# Mutational analysis of a minibinder against an FMN reductase-like protein

The target was an NADPH-dependent FMN reductase-like domain-containing protein from Rhodobacterales, with the sequence: MSQSRPVIHVILASVREVRLGAAIADWVMTQARTQTGLSVELVDLRDHPLPLFDEPHHPRSGKYTRETTKNWSAKVSEADGFVFITPEYNHAYPASLKNALDHLSAEWSGKPVGFVSYGGVAAGTRAVEALLPVIACFEMKPIMQQVNIPFVGAAVVDGVFRAGDVQVQAAEAMFASLAKALGAASD

The starting design was a 68-residue minibinder: DDDDDNYDKLLSVLRQYFDQDLTEEEKYRLADFAKKNGYLDDDDLSDDELVEMVRKVLREYGLDDDQV

Backbone model:
């Protein structure tokens, strides 16, 4: 096993210009930086614009033709695990996240994934539930300890997410489970 | 405690008037939000007052982001 810390990509799924997800991501990264056993990087899908999936070969082949796909493959290959920060869009997750997932195959496989969902009364949990069949198709390993943020519009003030103790404890549990799944430091 | 009594009333109202709209877990999330944010601080909230409060909370905060 390498002496380097496992790399976690925190993927910010919403790409709307005016998004609450940016405030959630800032808070998640603050929580993540307290995790000495992991190397955690924010991956904002706005910074990785992908066209709608249109590769001529099945991603399982690994024969990517577009430079955007090749660059995304190289990026995702750096990670040992993931956290998806996702709102609920129409009972599901954002199209941007699905498109990012659909572009690749082996790069996701076998890797643990945690979830930070947010929304109204359902806390974005329906987006996570809709993701689970997709996660299974990629043979990713979902982390049971999720962060679910209800009534998020009341919790974000002036662009800052004001987490409660429940969210802080949930983030600690999620990152601890990610570290454990990756064989990272028992602290 | 009057907050605990209003909390139980709110759960009853949610089960009676919003059962088709909310899961049990969602009812507890809303009741907890209402308690934390002072919506249940008054004595003797009526069923009608609680229904109106629920509708206001759901309209203002209860919809998920990007409801379209």
């Amino acid at each position: 096993m390498s002496q380097s810390r496992p790399v976690i990509h925190v993927i910010l799924a919403s790409v709307r210009e005016v998004r609450l997800g940016a405030a959630i991501a800032d808070w998640v990264m603050t929580q993540a930086r307290t995790q000495t056993g992991l190397s955690v990087e924010l991956v904002d899908l706005r910074d990785h614009p992908l066209p709608l999936f249109d590769e001529p070969h099945h991603p399982r082949s690994g024969k990517y033709t577009r430079e955007t796909t090749k660059n995304w493959s190289a990026k995702v290959s750096e990670a040992d695990g993931f956290v998806f920060i996702t709102p609920e869009y129409n009972h599901a997750y954002p199209a941007s996240l699905k498109n990012a997932l659909d572009h690749l195959s082996a790069e996701w496989s076998g890797k643990p994934v945690g979830f930070v969902s947010y929304g109204g009364v359902a806390a974005g949990t329906r987006a996570v539930e809709a993701l689970l069949p997709v996660i299974a198709c990629f043979e990713m390993k979902p982390i049971m300890q999720q962060v679910n943020i209800p009534f998020v519009g009341a919790a974000v003030v002036d662009g800052v997410f004001r987490a409660g103790d429940v969210q802080v404890q949930a983030a600690e549990a999620m990152f601890a489970s990610l570290a454990k799944a990756l064989g990272a430091a028992s602290d | 405690d009057d907050d605990d009594d209003n909390y139980d009333k709110l759960l009853s109202v949610l089960r009676q008037y919003f059962d088709q709209d909310l899961t049990e877990e969602e009812k507890y999330r809303l009741a907890d939000f209402a308690k934390k944010n002072g919506y249940l601080d008054d004595d003797d909230l009526s069923d009608d007052e609680l229904v109106e409060m629920v509708r206001k909370v759901l309209r203002e905060y209860g919809l998920d982001d990007d409801q379209v």

The site consisted mostly of target loops. Binder L22 and residues of helices 2 and 3 covered a nonpolar surface around target V121, A122, P150, F151 and A154. The binder's acidic C-terminal loop ran past target G120, E88 and Y89 and formed salt bridges with target R126 and R16.

All structures and binding effects described here were computed, not measured. Each trial was compared with the parent, the best design at that point. Residues belong to the binder unless marked as the target's.

Trial 1. D65->E with D66->G, in the C-terminal loop, was predicted to be damaging. D66 had formed a salt bridge with target R16 and rested against target Y89, while D65 only grazed the surface. Glycine can supply neither charge nor side-chain packing, a possible cause, but the variant could not be placed reliably and was discarded.

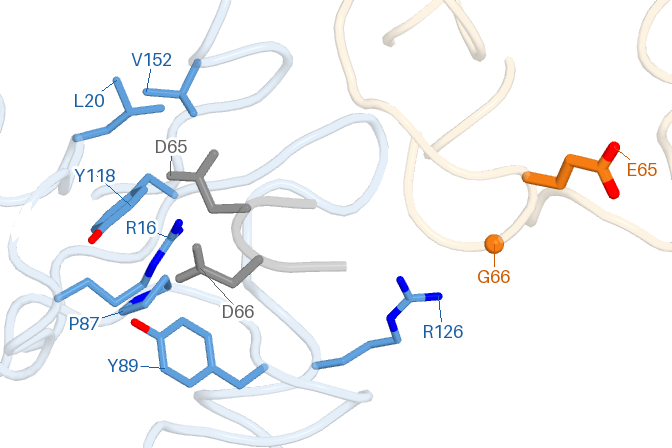
D65->E and D66->G overlaid on the parent's pose near target R16 and Y89, with old side chains gray, new ones orange and target residues blue. Throughout, dashed lines are the polar contacts of just the one model drawn; a bond that most other predictions lack is treated as absent in the text.

Trial 2. The loop mutations L63->E and D65->E were predicted to be neutral. Position 63 remained marginal to target G119 and G120. The longer E65 reached target R16 for a salt bridge, lay against target Y89 and made a backbone hydrogen bond with target E88. These contacts brought no net gain, and the parent was kept.

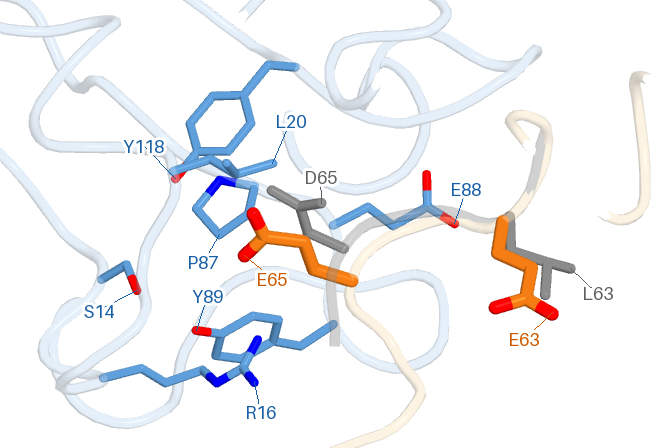
L63->E and D65->E near target R16, E88 and Y89.

Trial 3. L63->Q with D64->T, in the same loop, was predicted to be tolerated, without improvement. Neither new residue held a steady contact, so the D64 salt bridge to target R126 and hydrogen bond to target G120 disappeared. R29 also left target P150. Removing D64 from beside the like-charged target E88 might have compensated, but D65 now approached that residue, leaving the result poorly explained. The parent was retained.

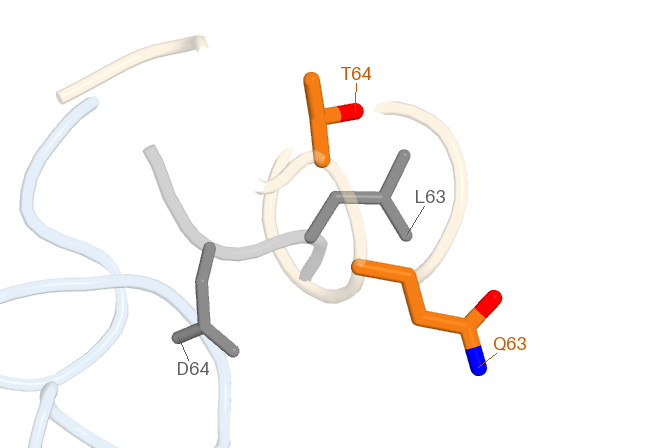
L63->Q and D64->T, with the old binder overlaid on the new pose.

Trial 4. F33->M in helix 2 and G62->Y in the loop were disfavored by the calculation and dropped. F33 had lain against target F151 and A154, and G62 had made a backbone hydrogen bond with target V121. No dependable pose emerged. Either losing an aromatic ring or crowding a close backbone approach could have been responsible.

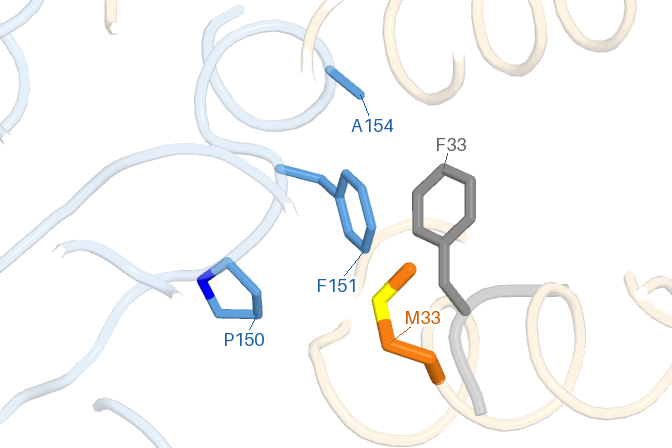
F33->M beside target P150, F151 and A154.

Trial 5. L30->T in helix 2, with D65->N and V68->Y in the loop, was predicted to be advantageous. V68 had lacked a steady contact, whereas Y68 lay against target L20, Y118, G119 and V152, a largely nonpolar patch suited to a broad ring. This probably outweighed the looser contact of T30 with target F151 and lost packing by Y61 and D64. N65 remained peripheral. All three mutations were carried forward.

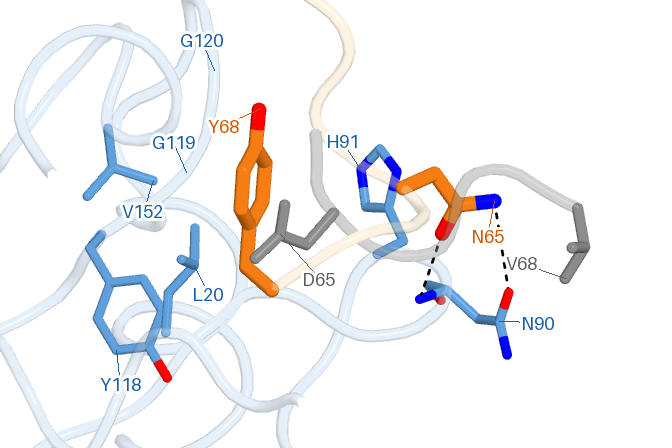
V68->Y and D65->N near target L20, Y118, G119 and V152, with the old binder overlaid on the new pose.

Trial 6. Predicted affinity was higher with R29->Y in helix 2 and Q67->Y in the loop. Y29 gave up the arginine's hydrogen bonds to the backbone of target V121 and A122, but covered target A123 as well as P150. Y67 kept a backbone hydrogen bond to target R16, added packing against target R16, Y89 and N90, and hydrogen bonded to the last of these. Both rings plausibly buried more surface, and the pair entered the parent.

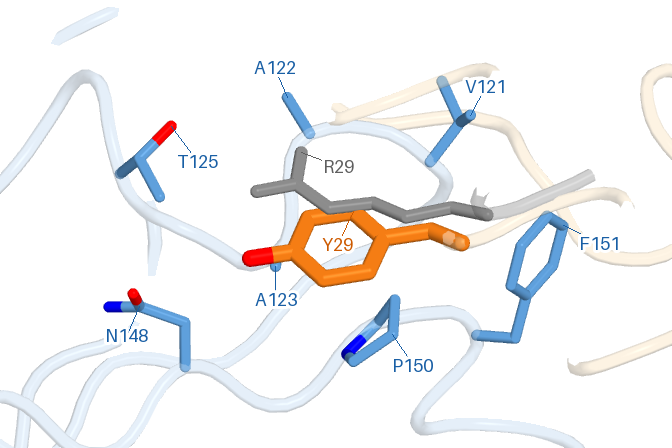
R29->Y beside target A122, A123 and P150.

Trial 7. The loop reversions N65->D and Y68->V were predicted to be deleterious. In this parent N65 hydrogen bonded to target N90, whereas D65 made no steady contact. V68 preserved a backbone hydrogen bond with target L20 and most of the tyrosine's packing, but did not reach target G119. Either loss could have mattered, and the parent stood.

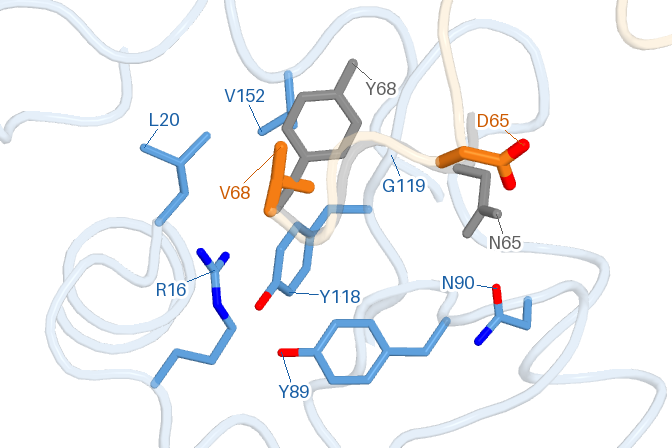
N65->D and Y68->V near target N90, L20 and G119.

Trial 8. E26->Q in helix 2 and Y61->F in helix 3 left predicted affinity about the same. Q26 still lay against target V121 and A122, and F61 against target F151 and A154. The glutamate's charge and the tyrosine's hydroxyl thus appeared dispensable when shape was preserved. Neither mutation was adopted.

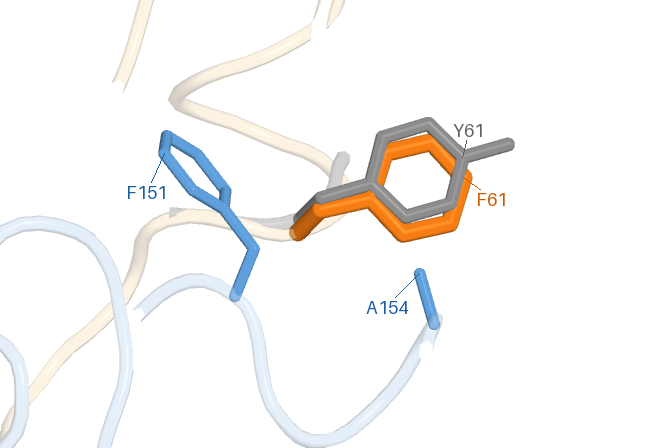
Y61->F beside target F151 and A154.

Trial 9. L22->F, in the loop before helix 2, and Y68->H at the C terminus were predicted to be damaging. F22 still met target V121, and H68 kept all the tyrosine's partners, so the contacts did not explain the result. A smaller, more polar ring may have suited the patch around target L20 less well, or F22 may have fitted poorly. The parent was unchanged.

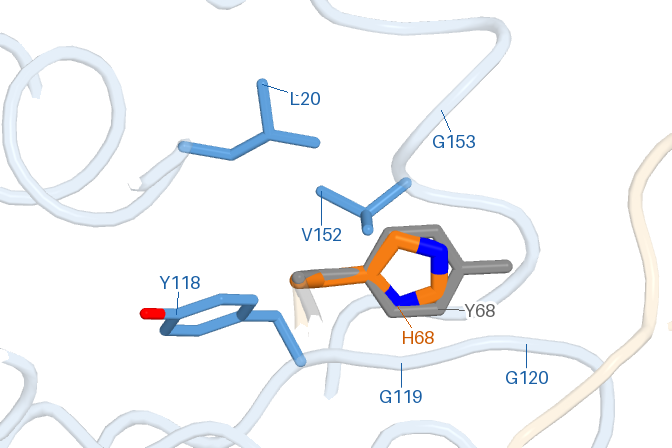
Y68->H among target L20, Y118, G119 and V152.

Trial 10. The calculation strongly disfavored E25->Y with E26->L in helix 2. E25 had only skimmed target T125 and N148, while E26 had rested on target V121 and A122. The variant had no reliable pose and was set aside. Bulkier, more hydrophobic side chains may have been hard to accommodate here.

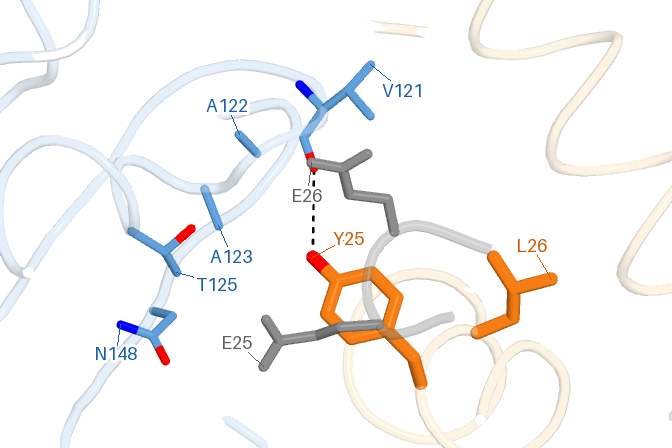
E25->Y and E26->L near target V121, A122, T125 and N148.

Trial 11. Predicted affinity was much lower with E25->L in helix 2 and V57->S in helix 3. L25 found no steady partner, and the small, polar S57 kept little of the valine's contact with target F151. N65 also lost its interactions with target N90. Poorer nonpolar cover of target F151 was a plausible cause, though it was not isolated. Both mutations were discarded.

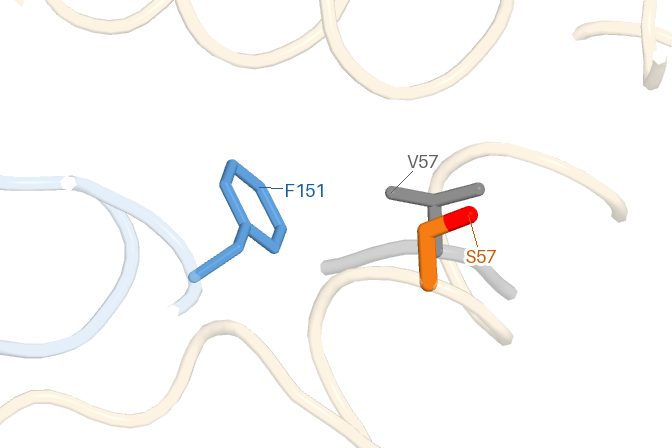
V57->S beside target F151.

Trial 12. The loop mutations L63->R and D66->Y were predicted to be beneficial. R63, like the leucine, only brushed target G120. D66 no longer had a steady contact in this parent, Y66 merely grazed target E88, and N65 lost its hold on target N90. These contacts did not account for the gain, although a less acidic loop may have been better suited to the vicinity of target E88. The variant became the parent.

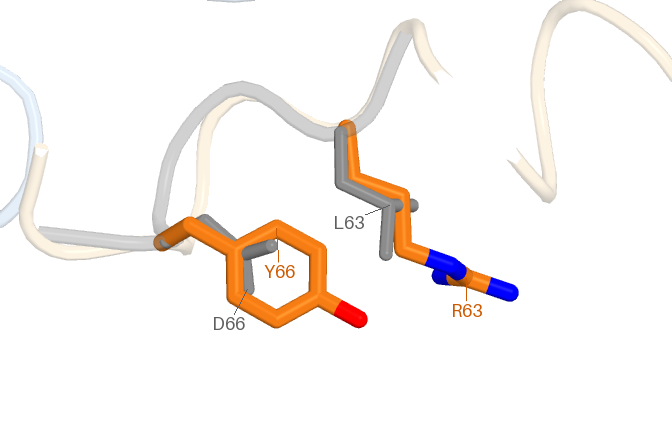
L63->R and D66->Y, with no target residue close enough to be drawn.

Trial 13. E26->Q in helix 2 with Y67->I in the loop gave lower predicted affinity and was not kept. Q26 preserved the contacts with target V121 and A122. I67 still met target R16 and Y89 but, being shorter and lacking a hydroxyl, lost both packing and hydrogen bonding with target N90. Since E26->Q had been tolerated in trial 8, position 67 was the likelier cause.

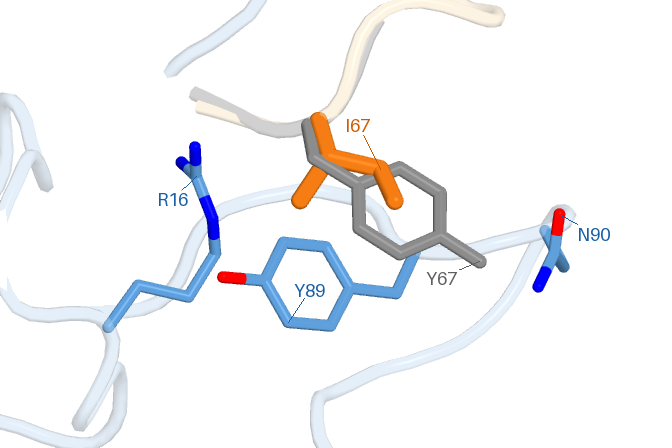
Y67->I beside target R16, Y89 and N90.

Trial 14. E25->R in helix 2 and N65->D in the loop were favored by the calculation. E25 had scarcely reached target N148, whereas the longer arginine lay against target T125. Neither residue at position 65 made a steady contact, so this reversion, unlike that in trial 7, had no hydrogen bonds to break. The gain probably came from R25, and both mutations were carried forward.

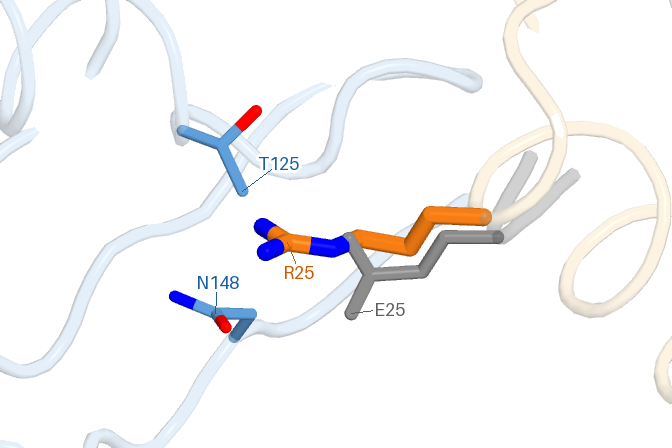
E25->R beside target T125 and N148.

Trial 15. L22->F, R63->Q and Y67->L, all in loops, were predicted to be strongly deleterious. F22 stayed against target V121, and Q63 remained marginal to target G120. L67 lost the interactions with target N90, as isoleucine had, again suggesting a preference for tyrosine. However, L22->F had also been part of the disfavored variant in trial 9 and may have contributed. The parent was retained.

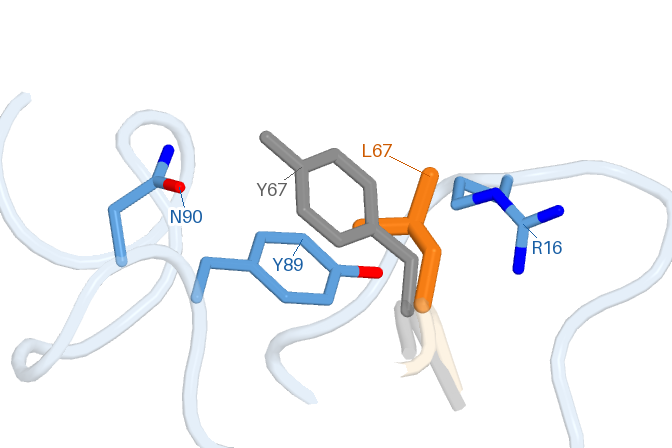
Y67->L beside target R16, Y89 and N90.

Trial 16. E26->Y in helix 2 with R63->N in the loop was predicted to be highly damaging. E26 had lain against target V121 and A122, while R63 had little target contact. The variant could not be placed with confidence and was dropped. Together with trials 8 and 10, this suggested that position 26 accepted a flexible polar side chain more readily than a bulky hydrophobic one.

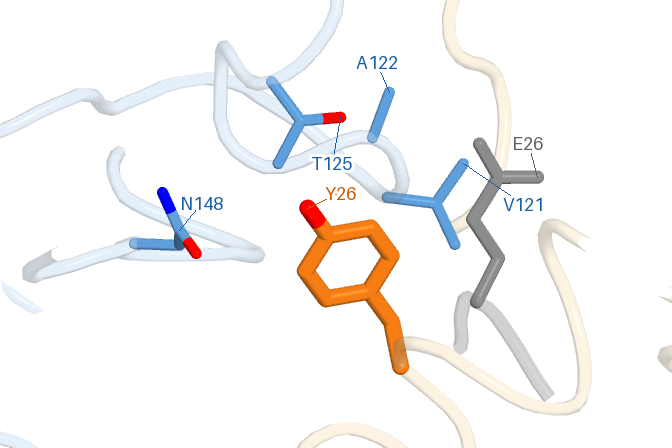
E26->Y overlaid on the parent's pose near target V121, A122 and T125.

Trial 17. The calculation disfavored the loop mutations R63->Q and D64->T, and the parent was kept. Q63 remained peripheral. D64 had hydrogen bonded to the backbone of target G120, V121 and A122 and formed a salt bridge with target R126, whereas T64 made only a hydrogen bond to that arginine. New packing by T30 and Y68 did not compensate. The same residues had been neutral in trial 3, so D64 may have mattered more once its backbone interactions were more extensive, or the loss of R63 may have contributed.

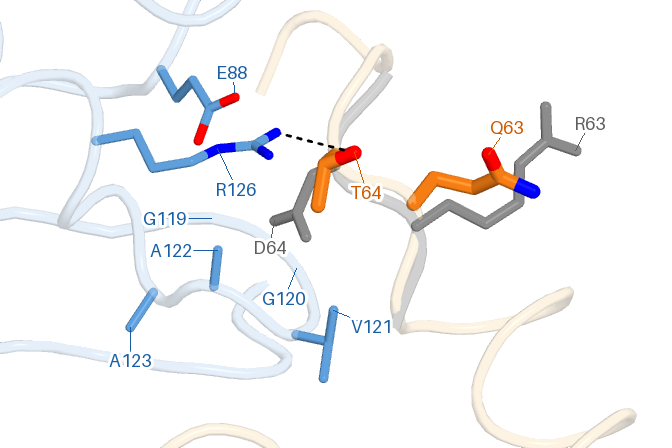
R63->Q and D64->T near target G120, V121, A122 and R126.

The best design came from trial 14 and had a confidently modelled interface and much higher predicted affinity than the start. It carried E25->R, R29->Y, L30->T, L63->R, D66->Y, Q67->Y and V68->Y.

Its sequence was: DDDDDNYDKLLSVLRQYFDQDLTEREKYYTADFAKKNGYLDDDDLSDDELVEMVRKVLREYGRDDYYY

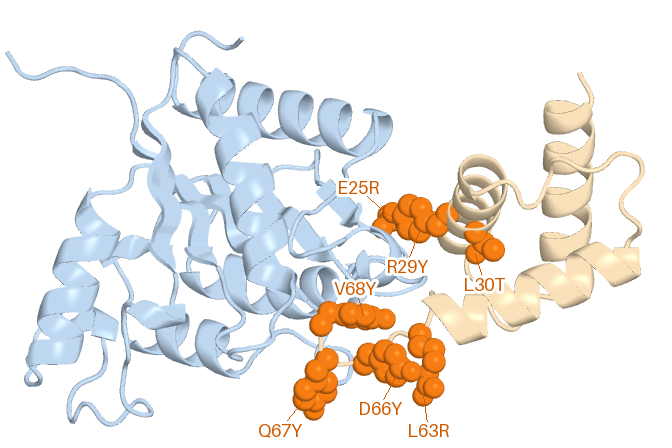
The final complex, with the target pale blue, the binder pale orange and side chains that differ from the start shown as orange spheres.

The predictions favored nonpolar cover of target V121 and F151 by L22, F33, V57, L58 and Y61, with phenylalanine also tolerated at position 61. Along helix 2, they favored a long arginine at 25 against target T125, glutamate or glutamine at 26, and tyrosine at 29 over target A123 and P150. In the C-terminal loop, the preferred arrangement had G62 against the target backbone, aspartate at 64 engaging target G120 to A122 and R126, tyrosine at 67 reaching target N90, and tyrosine at 68 on the patch around target L20 and V152. R63 and Y66 were favored together despite little direct contact.

Because mutations were always tested in combination, each single-position preference is an inference. On that basis, the predictions argued against bulky hydrophobic residues at 26, serine at 57, aliphatic residues at 67 and smaller residues at 68. They also suggested caution with phenylalanine at 22 and with replacing F33, G62 or D64.